The target is the DnaA regulatory inactivator Hda from the Klebsiella/Raoultella group.

Target sequence: MGYVPLDKRTWFVPEVLEGMEQLSLVCIDNIECAAGDEPWEMAIFNLYNRILESGKTRLLITGDSPPRQLNLGLADLASRLDWGQIYKLQPLSDEDKLQALQLRARLRGFEMPEDVCRFLLKRLDREMRSLFMTLDQLDRASITAQRKLTIPFVKEILKL

Starting minibinder: QEFLLSIYYSSIIIIIDPYGRSLFAKEKKKKGKKKYIEPESNKEAVKVVREIIREAEREERRRQ

Co-folded model of the target and the binder:
């Protein structure tokens, strides 16, 4: 599996895409970040063509806009992306936010109790970035205090 | 797992699957209108992506 986080594309060179068409799966994250970056747009386009020729690879791409709205400088790339199956995602429901919080906790190496997650969703600003920052704060506080995350403990940390 | 989390920030997922023949049937798909897939919940989209990842992991093990 290849993973290409384009929001961090300045950490790599576009040539890292060479040979990825030999993998079973390539995931390109945040395609909108490459818009207007000709070396990256060309590299992605060439990878797409190599995948078509090899037939070995599935390509998953996320973005904030449909391909025709991404302002890609390379029209051939926009056209190719438009040929894929496009999932248009709904705004996050409260249940989706709960799932995202629990997934974020697992990625950090811990489980967030559901009652704590629902408490946070009810009492705090509902923006996901803010919720993730709060989760990171609670994780650090739990480790430092060597206490389980409970609603009373969370209230202490967040001064609620 | 980082890619799965990014789905919750994304508005669009594009799946390009050469086995699905969609890449070669561009003109045939003009007969049916091009439509976005709008899952009933984002859990369904995560489920599809999770299955694709699992299939890819199985295939990589077979190639080794």
């Amino acid at each position: 599996m290849g993973y290409v986080p384009l929001d961090k594309r300045t950490w790599f060179v576009p040539e890292v895409l060479e040979g990825m068409e030999q993998l079973s799966l390539v995931c390109i994250d945040n395609i909108e970040c490459a818009a207007g970056d000709e070396p990256w747009e060309m590299a992605i386009f060439n990878l797409y063509n190599r995948i078509l020729e090899s037939g070995k690879t599935r390509l998953l791409i996320t973005g904030d806009s449909p391909p025709r709205q991404l302002n890609l400088g390379l029209a051939d790339l926009a056209s190719r992306l438009d040929w894929g199956q496009i999932y248009k995602l709904q705004p996050l429901s409260d249940e989706d936010k709960l799932q995202a919080l629990q997934l974020r906790a697992r990625l950090r190496g811990f489980e967030m109790p559901e009652d704590v997650c629902r408490f946070l969703l009810k009492r705090l600003d509902r923006e996901m970035r803010s919720l993730f920052m709060t989760l990171d704060q609670l994780d650090r506080a739990s480790i430092t205090a060597q206490r389980k995350l409970t609603i009373p403990f969370v209230k202490e940390i967040l001064k609620l | 797992q980082e890619f799965l989390l990014s789905i919750y920030y994304s508005s669009i997922i594009i799946i390009i699957d050469p086995y699905g023949r969609s890449l070669f049937a561009k003109e045939k798909k003009k007969k049916g209108k091009k439509k976005y897939i709008e899952p009933e919940s984002n859990k369904e989209a995560v489920k599809v992506v999770r299955e694709i990842i699992r299939e890819a992991e199985r295939e990589e093990r077979r190639r080794q």

None of these binders has been made or assayed; all structures and outcomes are predictions.

## Step 1: Helix 3

What does K43->F do to the starting design, our current lead? It is predicted to be tolerated, with no gain, and is not kept. The lysine only grazes target Q99. Phenylalanine rests against it and makes a backbone hydrogen bond to target D96, but these additions apparently count for little.

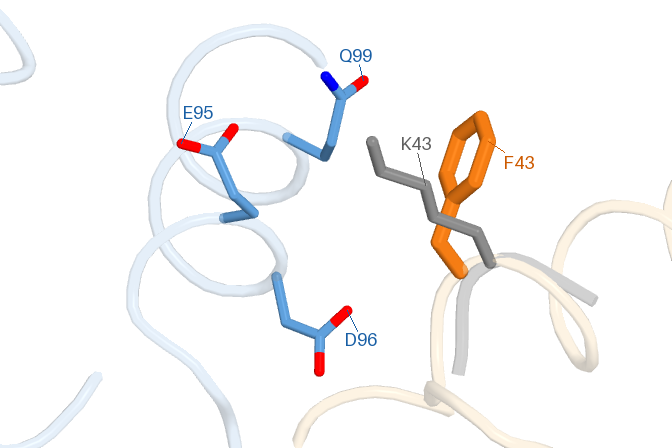
K43->F near target E95, D96 and Q99, with the old side chain gray, the new one orange and target residues blue. Only one of the repeated predictions is pictured each time, with dashes for its possible hydrogen bonds; the text follows the consensus of the predictions, so the two can differ.

## Step 2: A shorter acid

Does the shorter reach of E59->D in helix 3 matter? Predicted affinity hardly moves, so glutamate stays. Aspartate keeps the charge but withdraws from target S24, suggesting that this contact contributes little.

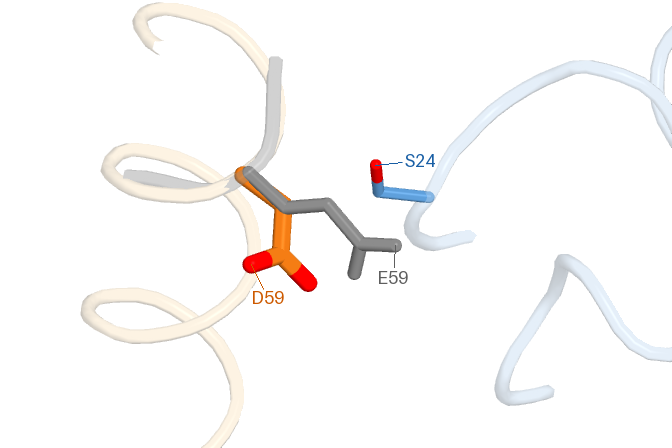
E59->D beside target S24.

## Step 3: Alanine in the strand

What happens when I12->A trims the binder's strand? The design ranks about the same, and the current lead stands. Packing against target G63, S65, P66 and I86 disappears, while the backbone hydrogen bond to G63 survives. The main chain may be what matters here.

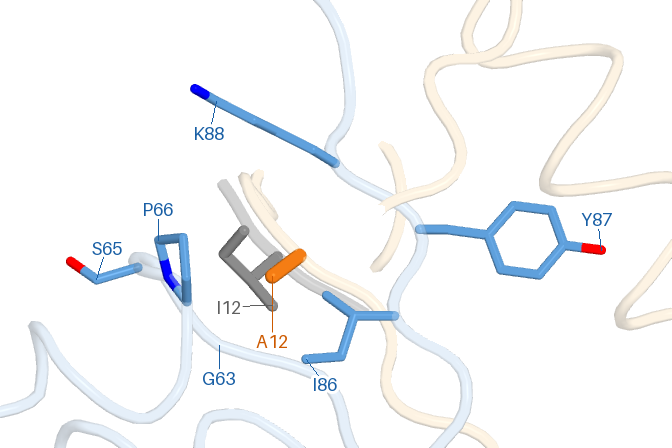
I12->A among target G63, S65, P66 and I86.

## Step 4: A salt bridge

Can helix 3 spare a charge, as in E55->A? The edit is predicted to be tolerated, though it is not adopted. The salt bridge to target R58 goes, but binder P18, Y19 and I52 gain contact with that arginine, perhaps compensating.

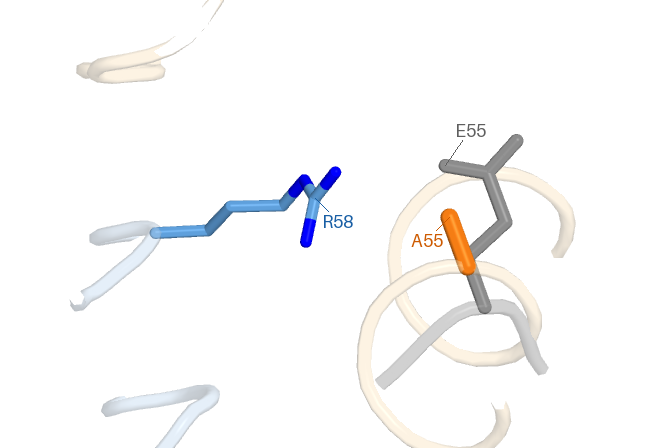
E55->A beside target R58.

## Step 5: Helix 2

How does A25->E + K26->L + E27->L fare? It is expected neither to help nor to hurt, and is set aside. None of the original residues holds steady contact with the target, and afterward only binder L27 brushes target W83.

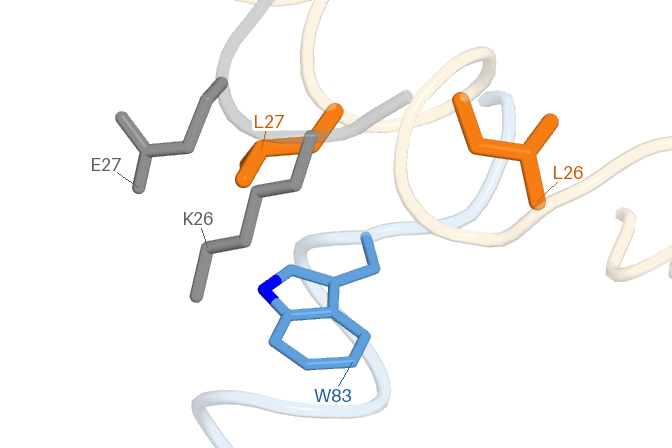
E27->L and K26->L near target W83, with the old binder overlaid on the new pose.

## Step 6: Helices and strand together

What should we expect from F3->M + I12->Y + E59->R? The ranking is essentially unchanged, and so the current lead remains. In helix 1, methionine retains target Y3 and C27 and adds M1, but gives up D29, L60 and T62. The strand's new tyrosine preserves the backbone bond to target G63, and the arginine still meets target S24. Gains and losses could be cancelling.

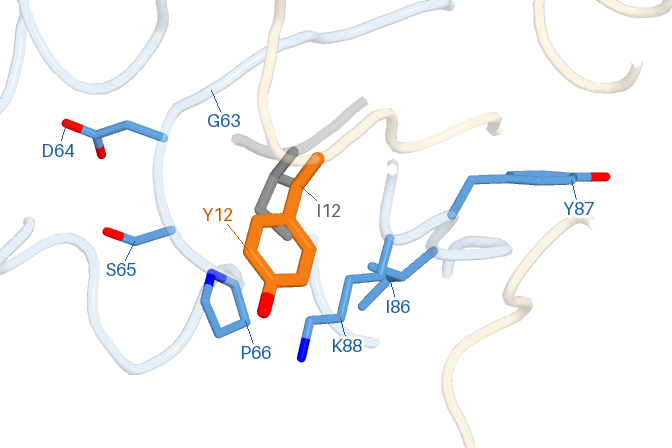
I12->Y among target G63, D64, S65, P66 and K88.

## Step 7: An unbranched side chain

Does exchanging hydrophobic residues in helix 3, I53->M, change anything? Predicted affinity increases, and this becomes the current lead. Isoleucine lies against target L25; methionine holds that contact and also reaches target M1. Its longer, more flexible chain probably covers this nonpolar patch better.

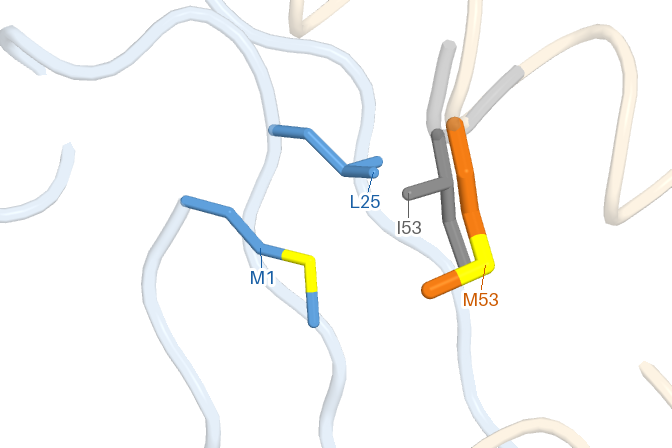
I53->M with target M1 and L25.

## Step 8: Valines

What comes of L4->V + L5->V + A45->V? The set is predicted to be tolerated, without advantage, and is left behind. Binder position 4 stays marginal, while position 5 loses target A100 and R104 but retains L103, L107 and F132. Binder V45 settles against target L89, possibly offsetting the loss.

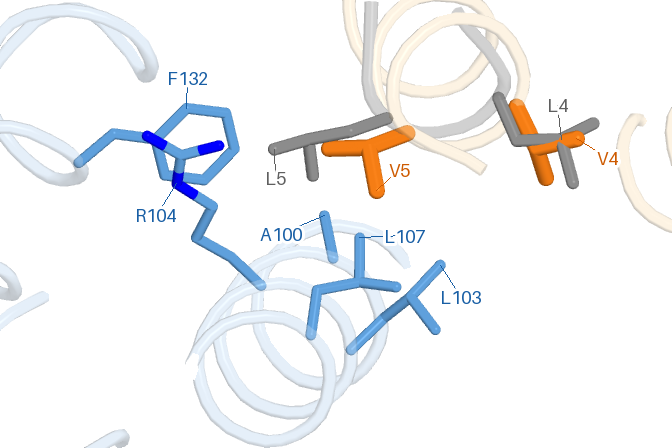
L5->V and L4->V near target A100, L103, R104, L107 and F132.

## Step 9: Methionine in a loop

Would E38->M suit the binder's loop? It ranks level with the current lead, which is retained. Methionine lies against target K88, which glutamate only skims. A lysine's hydrocarbon stem can accept a nonpolar neighbor, but no benefit shows here.

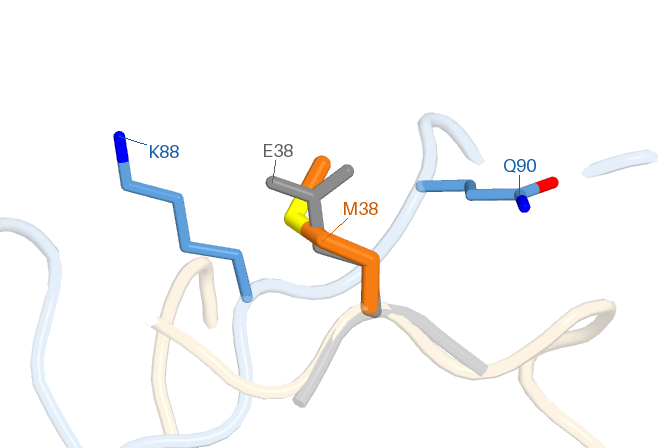
E38->M near target K88 and Q90.

## Step 10: Reversing a charge

What if K28->D flips a loop charge? The predicted effect is neutral, and lysine stays. Aspartate contacts target W83 where lysine has no steady partner, but binder Y9 and I12 lose contact with target M128 and K88 respectively, perhaps an even trade.

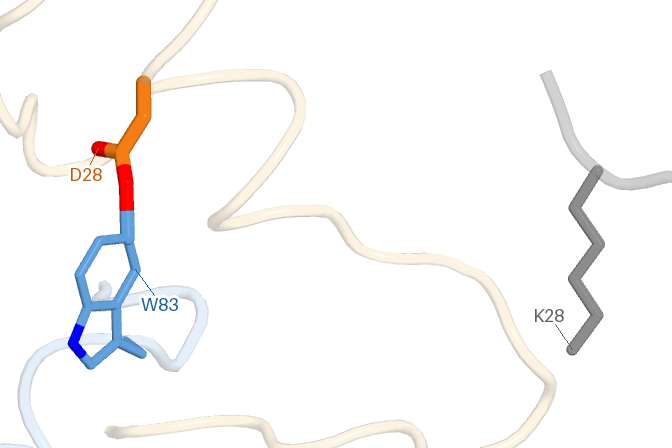
K28->D near target W83, with the old binder overlaid on the new pose.

## Step 11: Leucine in a loop

And if a loop lysine turns nonpolar, K33->L? Predicted affinity holds steady, and the edit is dropped. Neither residue engages the target consistently, so the leucine presumably has no target surface to bury itself against.

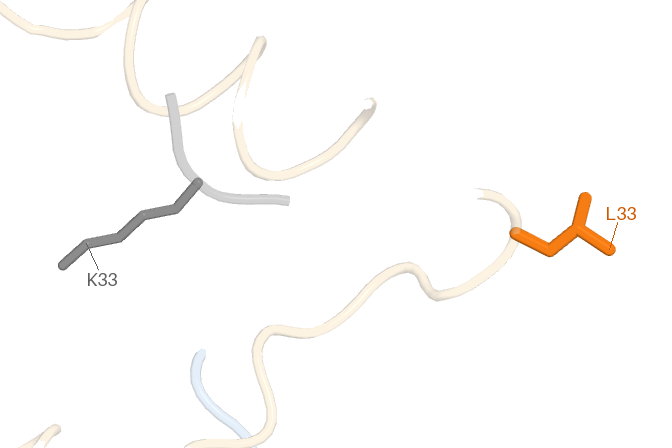
K33->L, with the old binder overlaid on the new pose and no target residue near enough to draw.

## Step 12: Proline in helix 1

How does helix 1 take E2->P? The edit is predicted to stabilize the complex and joins the current lead. Both residues sit against target Y3, and binder S10 gains contact with target T62, so the contacts explain little. Proline often fits a helix's first turn, where its rigidity may help set the backbone.

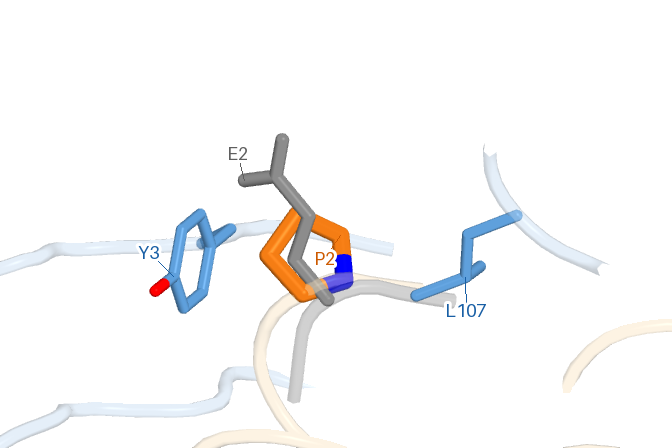
E2->P near target Y3 and L107.

## Step 13: Around helix 1

What follows from P2->L + F3->H + S10->Y? Predicted affinity decreases sharply, and the set is rejected. Leucine trades target Y3 for M1. Histidine loses phenylalanine's whole patch of target Y3, C27, D29, L60 and T62, although the new tyrosine reaches D29, N30 and T62. Since methionine is tolerated at binder position 3, losing hydrophobic character there is a plausible cause, but no edit is isolated.

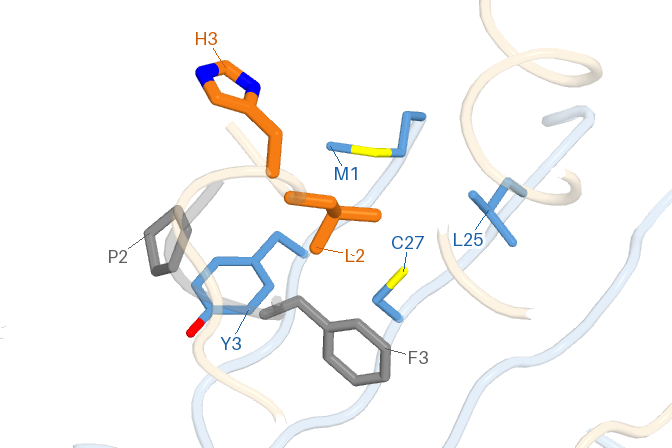
F3->H and P2->L near target M1, Y3, L25 and C27, with the old binder overlaid on the new pose.

## Step 14: Aromatics on helix 3

Where does I12->L + A45->W + V49->F land? It ranks far worse and is discarded. Leucine preserves the backbone bond to target G63, tryptophan meets target L89, and phenylalanine meets target C27 and L60. Meanwhile binder L5, Y8 and S10 lose contacts. Position 12 accepts both alanine and tyrosine, so suspicion falls on the large rings, which may crowd the interface.

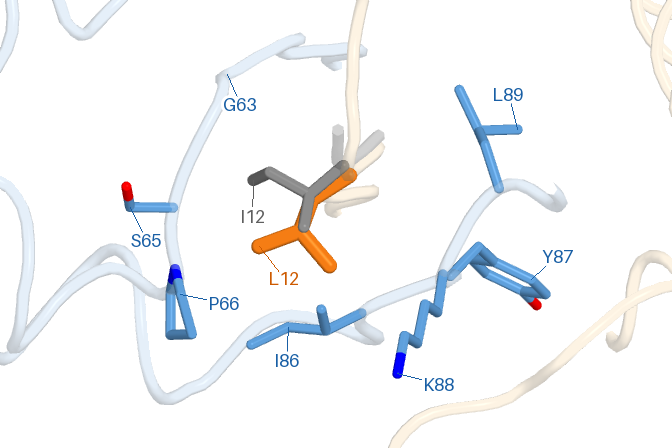
I12->L among target G63, S65, P66 and I86.

## Step 15: Polar positions

How does the complex respond to S10->G + S11->Y + E60->N? The combination is predicted to be severely damaging and is not kept. Glycine gives up target T62. Tyrosine maintains the strand pairing but loses serine's hydrogen bond to the backbone of target D64. Asparagine loses glutamate's hydrogen bonds to target S24. Any of these losses could contribute.

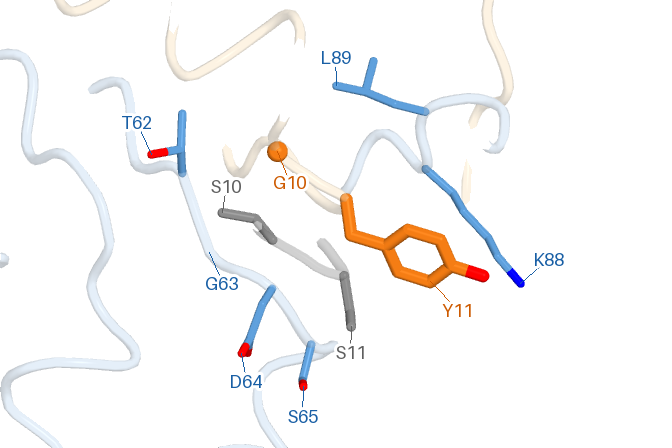
S11->Y and S10->G near target T62, G63, D64, K88 and L89.

## Step 16: Lysine in the strand

What about S11->K alone? It ranks alongside the current lead, so serine stays. Backbone pairing with target G63 and L89 persists while the hydrogen bond to target D64 goes. That bond thus seems dispensable, and unlikely by itself to explain the previous step.

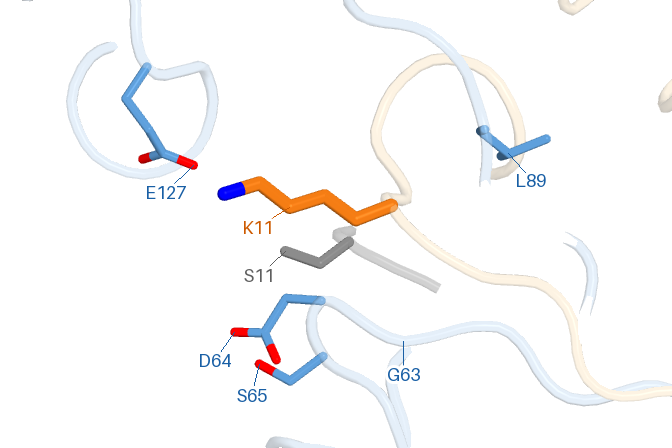
S11->K near target G63, D64, L89 and E127.

## Step 17: Hydrophobic shapes

What does I7->V + I15->L + F24->A bring? It is predicted to be advantageous, and all three edits enter the current lead. Valine remains at the fringe of the interface. Leucine keeps target L60 and the backbone bond to target Q85, shifting its packing from Y87 to Q85. Alanine gains a backbone hydrogen bond to Q85, and binder I13 now lies against target T62 and Y87. The binder may seat more closely, though the credit belongs to the group.

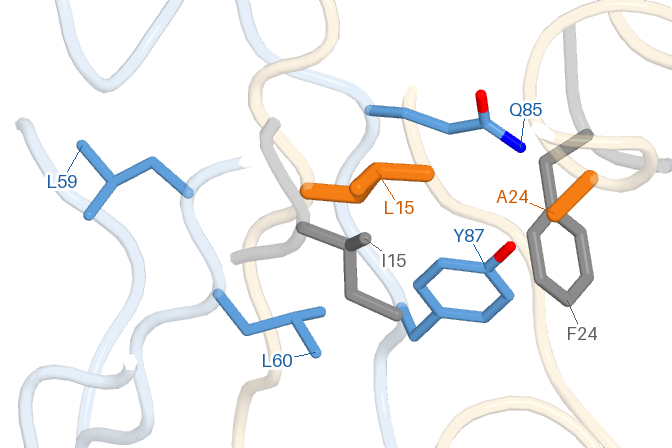
I15->L and F24->A near target L59, L60, Q85 and Y87.

## Step 18: Strand and loop

How about I13->W + K35->L + E38->D? This is expected to hurt badly, and the current lead stands. Tryptophan still touches target Y87 but loses the backbone bond to it, along with packing against T62 and L89. Leucine forfeits a salt bridge to target D82, while aspartate gains a hydrogen bond to target Q90. Disturbed strand pairing is a likely cause, though the lost charge may share the blame.

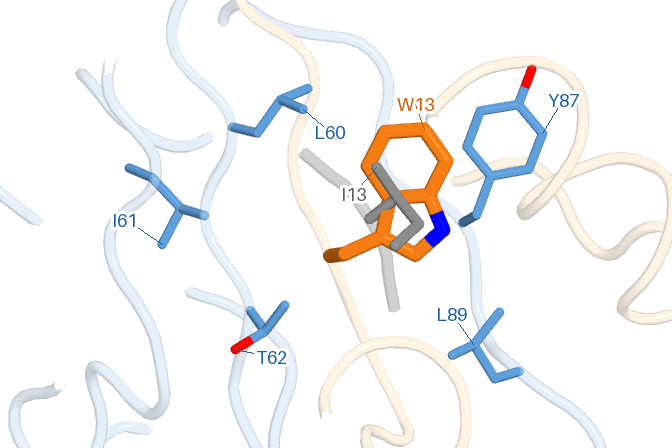
I13->W among target L60, T62, Y87 and L89.

## Step 19: Smaller helix residues

What is the effect of Y8->D + M53->V + E55->D? It is predicted to destabilize the complex greatly and is rejected. Binder position 8 loses hydrogen bonds to target D96 and Q99, and its new negative charge may repel D96. Valine retains target L25 but loses M1, the contact gained with methionine. Binder position 55 only skims target R58 either way, making it the least likely culprit.

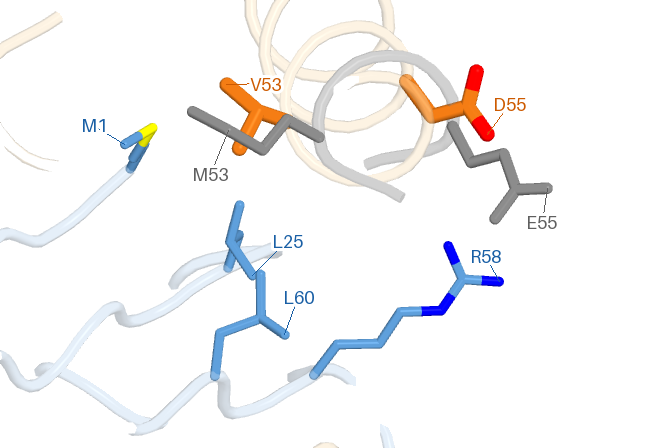
M53->V and E55->D near target M1, L25, R58 and L60.

## What the target favors

The best design carries E2->P + I7->V + I15->L + F24->A + I53->M. It ranks far better than the start, and its interface is predicted with confidence.

Final sequence: QPFLLSVYYSSIIILIDPYGRSLAAKEKKKKGKKKYIEPESNKEAVKVVREIMREAEREERRRQ

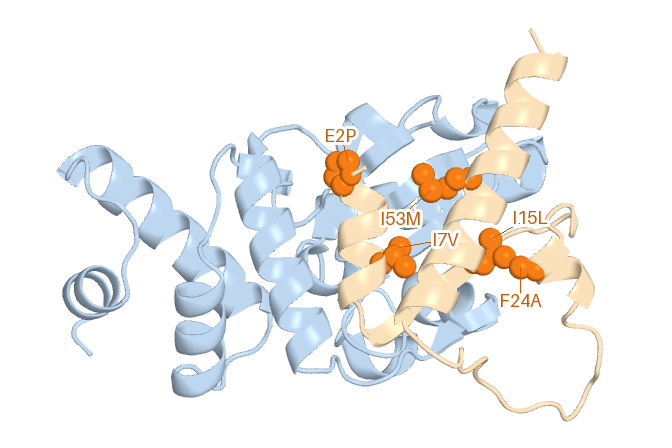
The final complex, with the target pale blue, the binder pale orange and side chains that differ from the start as orange spheres.

The predictions favor a binder strand, positions 11 to 16, whose backbone pairs with target L59, I61 and G63 on one side and Q85, Y87 and L89 on the other. Binder positions 11 and 12 allow some variety, while the best design has isoleucine at 13 and leucine at 15.

In helix 1, they favor proline at 2, a hydrophobic residue at 3, and probably tyrosine at 8 to bond with target D96 and Q99. In helix 3, they favor methionine at 53, spanning target M1 and L25, and probably glutamate at 60 for target S24. Extra loop contacts at binder positions 28 and 38 bring no predicted gain.

The warnings all come from combined edits, so they are less certain. The predictions favor avoiding tryptophan at binder position 13, large rings at 45 and 49 together, histidine at 3, and shorter side chains at 8, 53 and 60.